The target is EYC71_09115, a UPF0102 family protein from Gammaproteobacteria, and the sequence used here may be a single domain of it. The binder is a nanobody.

Target sequence: MQVMRSSGSLFENIALAHVKAQGLSLLERNFNCRFGEIDLILREGNVVVFLEVRYRKSQAFGGAMQSIGSHKRERLLKAASLFLQSRPEFARNACRFDVMAIAGSAQQPDINWQRNAFEAC

Starting nanobody: QVQLVETGGGLVQPGGSLKLSCAASGSYSSILNAGWYRQAPGKQRELVATMFSSSDTDSEDSVKGRFTISRDNAKNTVYLQMNSLKPEDTAVYYCNALIRGRGMRFYWGQGTQVTVSS

Modelled complex:
């Protein structure tokens, strides 16, 4: 029996299509390091965008619409530093951290894209 | 514009100590994350120690108990105290910081050489 990988998850693909429609381009997906994982790494002009994708069948009770907790923020910051270290062509670019909350079904997704999620905190 | 400058590197014998300094200058509103990275010859740059806030720090297992990251906000300076140095600590040490100004941006210093040999 083969183990199915989670790469290219349905909702991650929905998120990627959405941000591409808004003019962003993909730099890397599923960047993994010892500190954590970044779902999508994108470029908007001269800004590197680190995007966390969250899915909940119900948005009614917090979850993906809430701010990122301090432990997750720390992990994302460490991972982003390592990504930029490994890609010196982007090391001096501005960056930001976004959260995309997806609810509903794949056919009728309810997308909430929170830009600069860390800046709001 | 923010600038990071590392100082305090040099040649030291095994078992010795050094204190690295990373001075942040320029116009910014807050430092969100600071860290020390190192790159030994022929190796990839690796995280050594990080500081998320003035009281929240972390360091790599290989340097835990020997290296301490700290910060002086009045001087806008981040430090790495390195004790019980070993030859395998030989590397160029870089300061890195995520800084909020008009937006968020990572800054890197130019690096300072640390050489541990008898």
């Amino acid at each position: 029996m083969q183990v199915m990988r989670s790469s290219g998850s349905l909702f991650e693909n929905i998120a990627l299509a959405h941000v591409k429609a808004q003019g962003l381009s993909l730099l890397e997906r599923n960047f993994n390091c010892r500190f954590g994982e970044i779902d999508l790494i994108l470029r908007e002009g001269n800004v590197v965008v680190f995007l966390e994708v969250r899915y909940r069948k119900s948005q009614a009770f917090g979850g993906a619409m809430q701010s990122i907790g301090s432990h997750k923020r720390e992990r994302l910051l460490k991972a982003a530093s390592l990504f930029l270290q490994s890609r010196p062509e982007f090391a001096r670019n501005a960056c930001r951290f976004d959260v995309m909350a997806i609810a509903g079904s794949a056919q009728q997704p309810d997308i909430n894209w929170q830009r600069n999620a860390f800046e709001a905190c | 514009q923010v600038q990071l400058v590392e100082t305090g590197g040099g040649l030291v014998q095994p078992g010795g100590s050094l204190k690295l300094s990373c001075a942040a200058s320029g116009s910014y509103s807050s430092i969100l994350n600071a860290g020390w990275y190192r790159q030994a010859p022929g190796k990839q740059r690796e995280l050594v120690a990080t500081m998320f806030s003035s009281s929240d720090t972390d360091s790599e297992d290989s340097v835990k108990g020997r290296f301490t990251i700290s910060r002086d906000n009045a001087k806008n300076t981040v430090y790495l105290q390195m004790n019980s140095l070993k030859p395998e600590d030989t590397a160029v040490y870089y300061c890195n910081a995520l800084i909020r100004g008009r937006g968020m941006r990572f800054y890197w210093g130019q690096g300072t050489q640390v050489t541990v040999s008898s």

The site combines a helical stretch of the target, from Glu74 to Gln85, with a loop and strand running from Arg92 to Phe97, and Phe35 lies to one side. Initially, the nanobody's framework and CDR2 lie against the helix, while CDR3 reaches both helix and strand. Residues are numbered sequentially along each chain, without an antibody numbering scheme.

All structures and outcomes here come from computational prediction, with no assay behind them. Each step mutates the baseline, the best design so far, and is judged against it.

## Step 1: Position 29

What does S29L do in CDR1? Predicted binding is about unchanged. Neither serine nor leucine makes steady contact with the target. Elsewhere, binder Asn33 gains hydrogen bonds to target Ser81 and the Leu77 backbone, but with no net benefit, so the starting design remains the baseline.

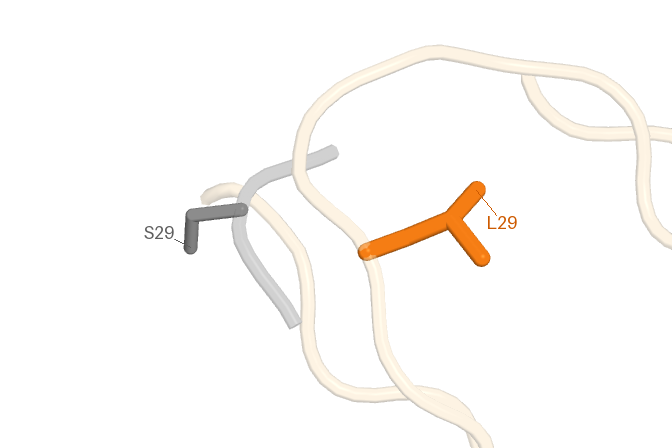
S29L is shown with the old side chain in gray and the new one in orange; target residues, blue in these close-ups, are too distant to appear here. Only one of the repeated predictions is pictured each time, with dashes for its possible hydrogen bonds; some don't hold up in repeat predictions, and the text doesn't count them.

## Step 2: Positions 52, 98 and 105

How do F52W, L98G and R105L fare together? Predicted binding is weaker, and they are dropped. In the baseline, binder Phe52 and Leu98 both touch target Leu77, while Arg105 hydrogen-bonds to the backbone of target Arg92. The variant has no reliable pose, so the cause could be the larger ring, the deleted side chain or the lost polar group.

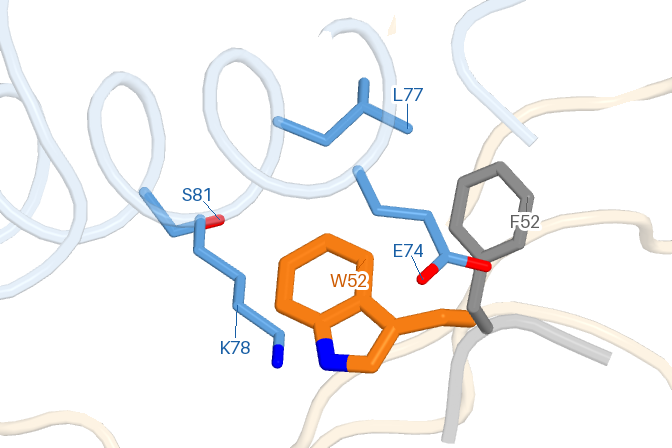
F52W is shown with target Glu74, Leu77, Lys78 and Ser81.

## Step 3: Positions 101 and 104

What follows from G101T with M104K? The pair is predicted to diminish binding and is not kept. Binder Gly101 has no steady contact, but Met104 rests on target Phe97 and Phe118 and pairs its backbone with Cys95. A charge may suit those rings poorly, though the new pose is uncertain and losing glycine's flexibility could also matter.

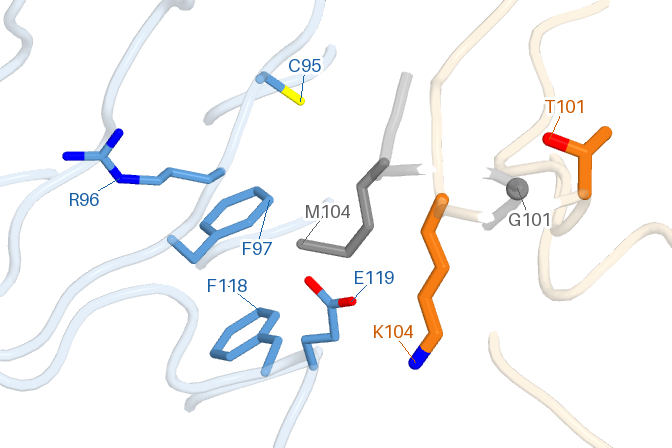
M104K and G101T are laid onto the baseline pose, with target Cys95, Phe97 and Phe118.

## Step 4: Position 96

What is the effect of N96K? It is predicted to be damaging, and the baseline stands. Binder Asn96 hydrogen-bonds to target Ser81, whereas the lysine variant finds no dependable pose. A long, charged side chain probably fits badly where a short amide meets the helix.

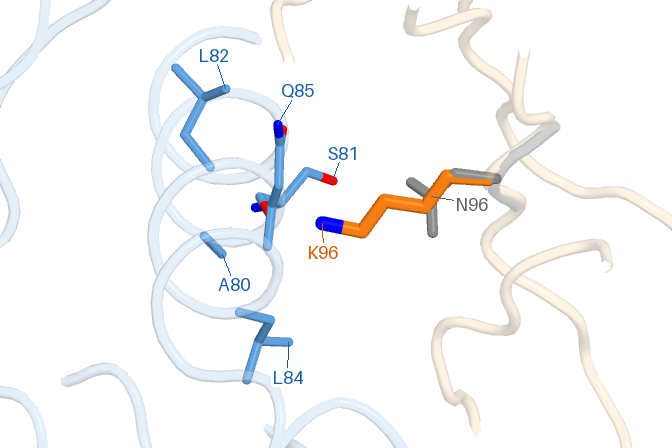
N96K is laid onto the baseline pose, with target Ala80, Ser81, Leu84 and Gln85.

## Step 5: Positions 33, 56 and 105

What happens with N33F, D56H and R105Q? Predicted binding is stronger, making this the new baseline. Binder Asn33 only grazed target Leu77, but phenylalanine lies against both Leu77 and Lys78. His56 comes just within reach of target Glu74, and Gln105 keeps the hydrogen bond to the Arg92 backbone.

Added nonpolar packing and the removal of a negative charge near Glu74 are both plausible benefits. The pose also shifts, however, and no single mutation can take the credit.

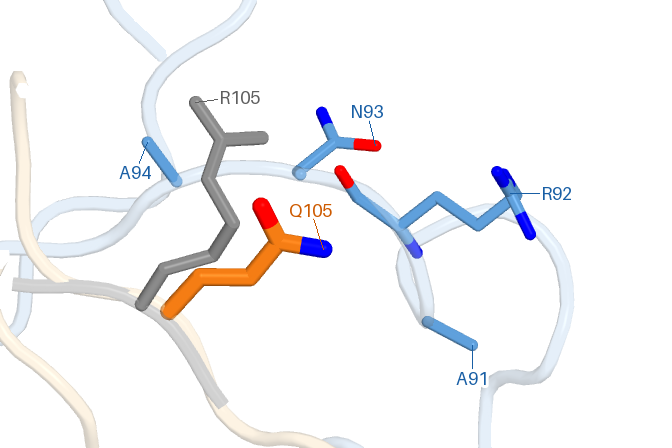
R105Q is shown with target Ala91, Arg92, Asn93 and Ala94.

## Step 6: Position 103

How does G103Y change the picture? It is predicted to boost binding greatly and joins the baseline. Glycine had no steady contact, whereas tyrosine settles against target Ala94. Binder Phe33 and Tyr37 also gain contacts with target Ser81. The ring probably covers exposed nonpolar surface, and replacing glycine may steady CDR3 too.

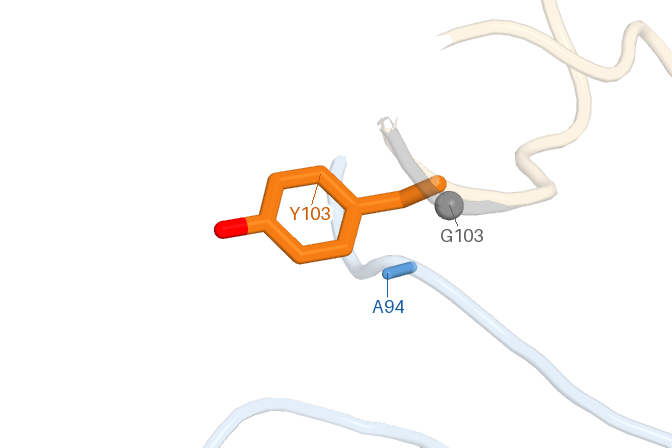
G103Y is shown with target Ala94.

## Step 7: Positions 32, 54 and 100

What comes of L32K, S54D and R100N? The variant is expected to be a much weaker binder and is discarded. All three positions touch the target only lightly beforehand, but binder His56 now loses its hydrogen bond to target Glu74, and Asp58 sits close to that same acid. With Asp54 added and Arg100 removed near target Glu119, a poorer charge match is a reasonable inference.

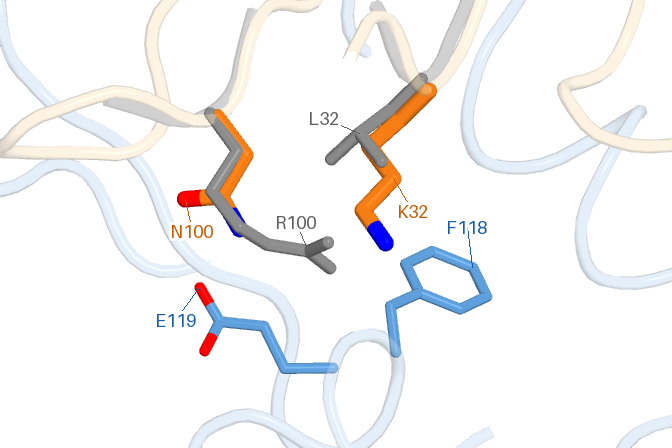
R100N and L32K are shown with target Phe118 and Glu119.

## Step 8: Positions 29 and 104

What does S29L do alongside M104L? The pair is predicted to stabilize the complex, and both mutations are carried forward. Binder Leu29 still has no steady contact. Leu104 keeps methionine's backbone hydrogen bond to target Cys95 and its packing against Cys95 and Phe97, giving up Arg96.

Since S29L alone was neutral in an earlier background, M104L is the likelier contributor. The contacts show no gain, though leucine may fill the space with less flexibility.

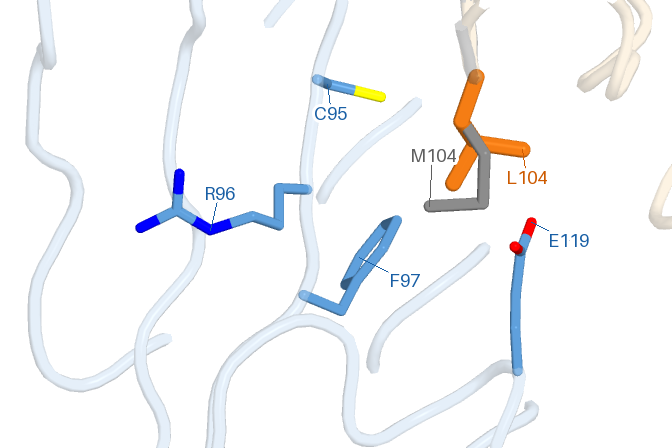
M104L is shown with target Cys95, Arg96, Phe97 and Glu119.

## Step 9: Positions 105 and 106

How does the complex respond to Q105H and F106N? Predicted binding is far weaker, so neither is retained. His105 lacks glutamine's hydrogen bond to the target Arg92 backbone. Binder Phe106 covered target Ala80, Ser81, Leu84 and Cys95, but asparagine reaches only Leu84. Either loss could matter, and a small polar amide seems a poor match for this largely nonpolar patch.

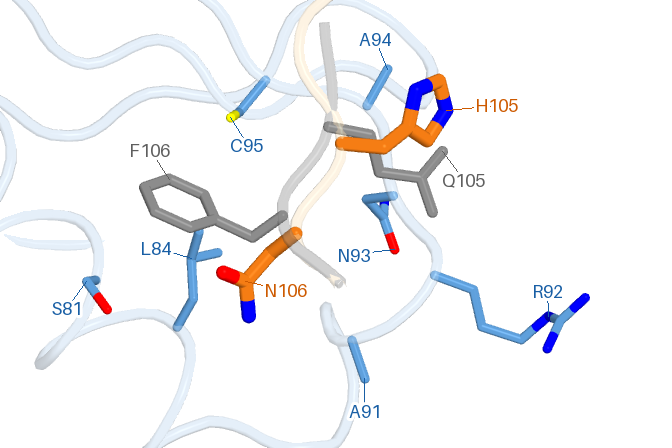
F106N and Q105H are shown with target Ser81, Leu84, Arg92, Ala94 and Cys95.

## Step 10: Positions 54 and 98

What do S54R and L98Y bring? They are predicted to be highly damaging and are set aside. Binder Arg54 makes no steady contact, although serine lay near target Glu74. Tyr98 presses on target Leu77 and Phe97, which leucine only brushed, but binder Tyr103 loses Ala94 and Leu47 loses Lys78. The larger ring may disturb its surroundings, though its effect cannot be separated from the arginine's.

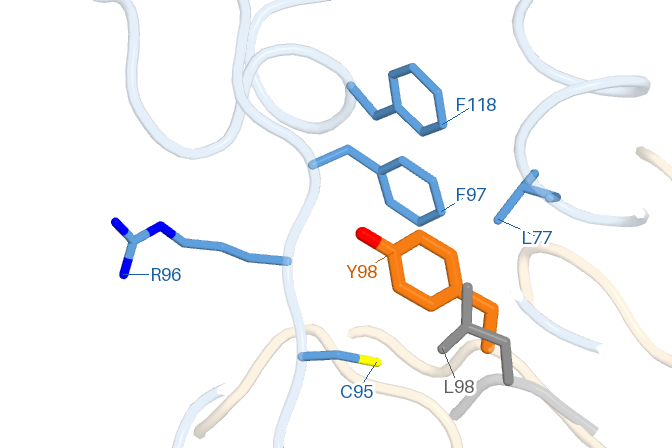
L98Y is shown with target Leu77, Cys95, Phe97 and Phe118.

## Step 11: Positions 32 and 104

Where do L32R and L104H lead? They are predicted to destabilize the complex sharply, leaving the baseline in place. Binder position 32 trades a glancing contact with target Leu77 for equally faint ones with Phe118 and Glu119. His104 keeps the backbone bond to Cys95 and hydrogen-bonds to Glu119, but leaves Phe97. Lost nonpolar packing is a plausible cause, although Arg32 may contribute.

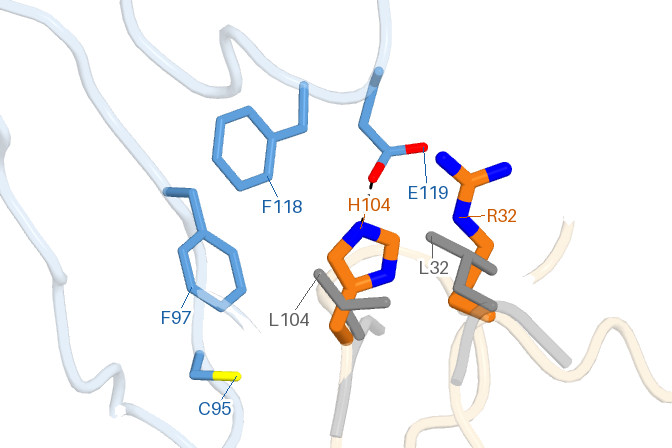
L104H and L32R are shown with target Cys95, Phe97, Phe118 and Glu119.

## Step 12: Lysine at 104

What does L104K do by itself? Predicted binding is weaker, and leucine stays. Lysine retains the backbone bond, forms a salt bridge with target Glu119 and hydrogen-bonds to Asn116, yet no longer packs against Cys95 or Phe97. These polar gains apparently fail to repay the lost hydrophobic contact.

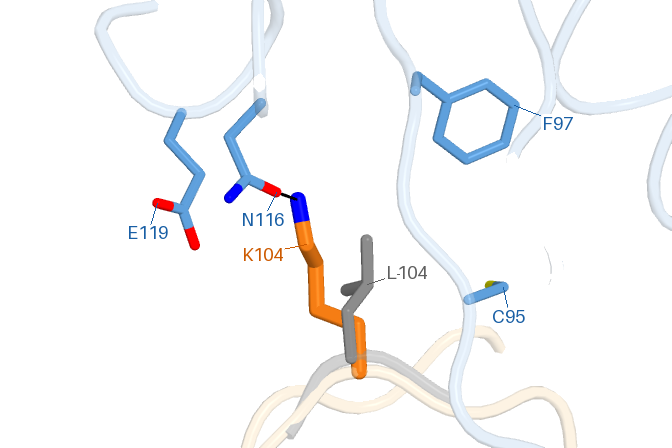
L104K is shown with target Cys95, Phe97, Asn116 and Glu119.

## Step 13: Serine at 104

And what about L104S? It is predicted to diminish binding severely and is rejected. Only the backbone hydrogen bond to target Cys95 survives. Serine loses leucine's packing and offers none of lysine's compensation, suggesting that backbone pairing needs support from a nonpolar side chain.

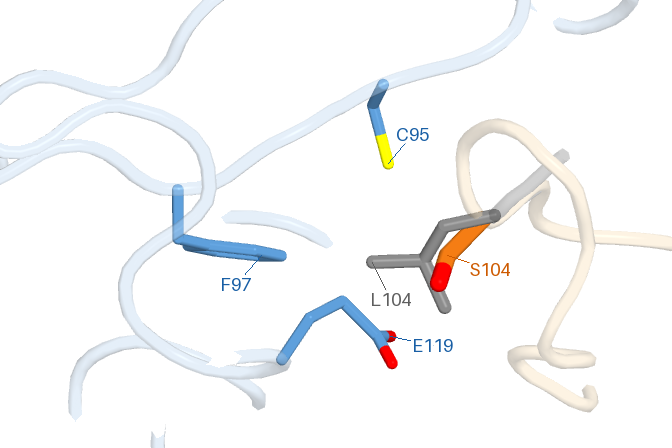
L104S is shown with target Cys95, Phe97 and Glu119.

## Step 14: Positions 52, 54 and 106

What results from F52G, S54I and F106P? This variant is expected to be a weaker binder and is not adopted. Glycine gives up the packing of binder Phe52 on target Glu74, Leu77 and Lys78, and Ile54 finds no steady partner. Pro106 keeps target Leu84 and reaches Arg92 and Asn93, but loses Ala80, Ser81 and Cys95. New contacts from binder Arg102 and Tyr103 may partly offset the two missing rings.

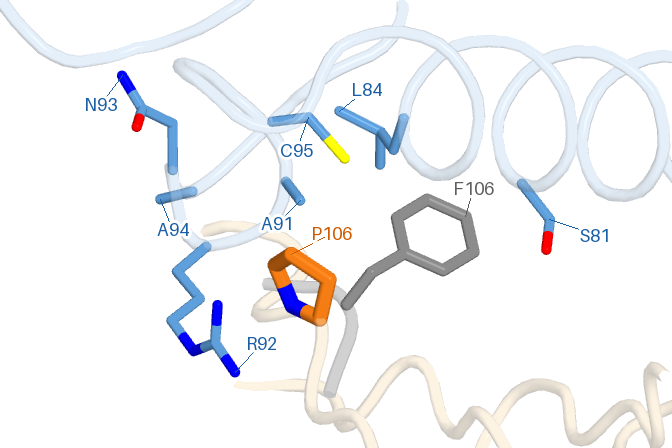
F106P is shown with target Ser81, Leu84, Arg92, Asn93 and Cys95.

## Step 15: Positions 58 and 104

How do D58N and L104I compare with the baseline? Predicted binding is much weaker, and both are dropped. Ile104 makes the same contacts as leucine, while Asn58 loses aspartate's salt bridge to target Lys78. Binder Tyr37 also loses its hydrogen bonds to target Ser81 and Leu82, gaining one to Gln85. The missing charge is the most visible suspect, but isoleucine's different branching cannot be excluded.

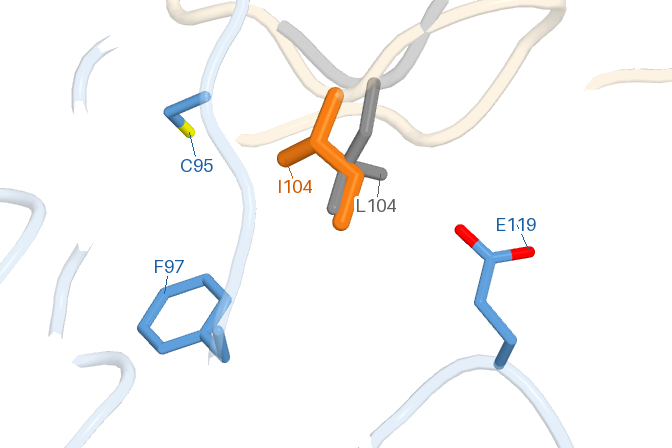
L104I is shown with target Cys95, Phe97 and Glu119.

## Step 16: Positions 32, 100 and 105

What is the result of L32Y, R100Y and Q105D? The combination is predicted to be very damaging, so the baseline holds. Binder Leu32 only skims the target, but Arg100 by now forms a salt bridge with target Glu119, and Gln105 bonds to the Arg92 backbone. Tyrosine cannot supply that charge, and aspartate lacks glutamine's hydrogen-bond donor. Without a trustworthy pose, these explanations remain tentative.

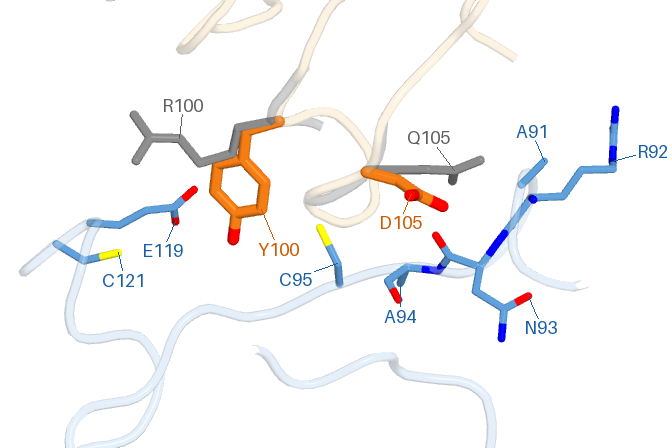
Q105D and R100Y are laid onto the baseline pose, with target Arg92, Asn93, Ala94 and Glu119.

## Step 17: Positions 98 and 106

What happens when L98P accompanies F106W? The pair is predicted to destabilize the complex greatly and is not kept. Binder Pro98 loses leucine's light contacts, while Trp106 extends to target Leu77 and Phe97 but leaves Ala80. The pose shifts, and binder Phe33 and Arg45 lose their packing on target Ser81 and Gln85, respectively. Proline may distort CDR3, or tryptophan may be too bulky.

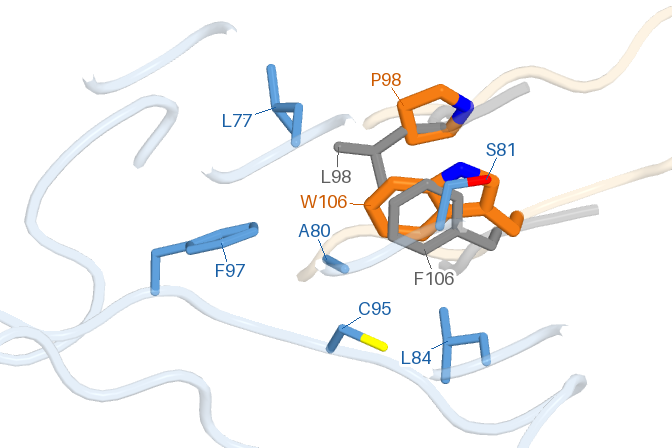
F106W and L98P are shown with target Leu77, Ala80, Ser81, Leu84, Cys95 and Phe97.

## What the target wants

The best design comes from step 8 and carries S29L, N33F, D56H, G103Y, M104L and R105Q. Its interface is modelled with confidence, and its predicted binding is far stronger than the starting nanobody's.

Final nanobody: QVQLVETGGGLVQPGGSLKLSCAASGSYLSILFAGWYRQAPGKQRELVATMFSSSHTDSEDSVKGRFTISRDNAKNTVYLQMNSLKPEDTAVYYCNALIRGRYLQFYWGQGTQVTVSS

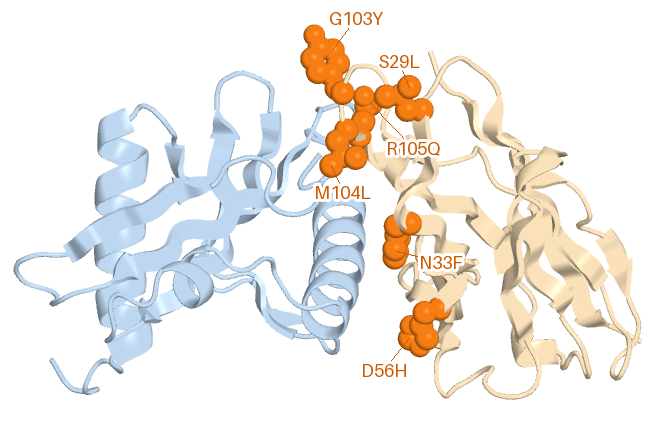
The final complex is shown with the target in pale blue, the binder in pale orange and the mutated side chains as orange spheres.

The predictions favor nonpolar coverage of the target's helix and neighboring strand. The clearest evidence, from single mutations, supports tyrosine at binder position 103 against target Ala94, leucine at 104 against Cys95 and Phe97, and asparagine at 96 bonded to Ser81. Combined mutations also point to phenylalanines at 33 and 52 over target Leu77 and Lys78, and at 106 over Ala80, Ser81 and Leu84.

Around this core, the favored design pairs binder Asp58 with target Lys78, Glu60 with Arg34, and Arg100 with Glu119. Binder His56 and Gln105 hydrogen-bond to target Glu74 and the Arg92 backbone, while framework Tyr37, Arg45 and Trp108 gather around Gln85. None of these is tested alone.

The predictions argue against lysine at binder position 96 and polar or charged side chains at 104, even when they add a salt bridge. Less certainly, they discourage replacing Leu32, Leu98 or Phe106, or removing the charge at 58. Extra contacts are not expected to help when they displace the packing already in place.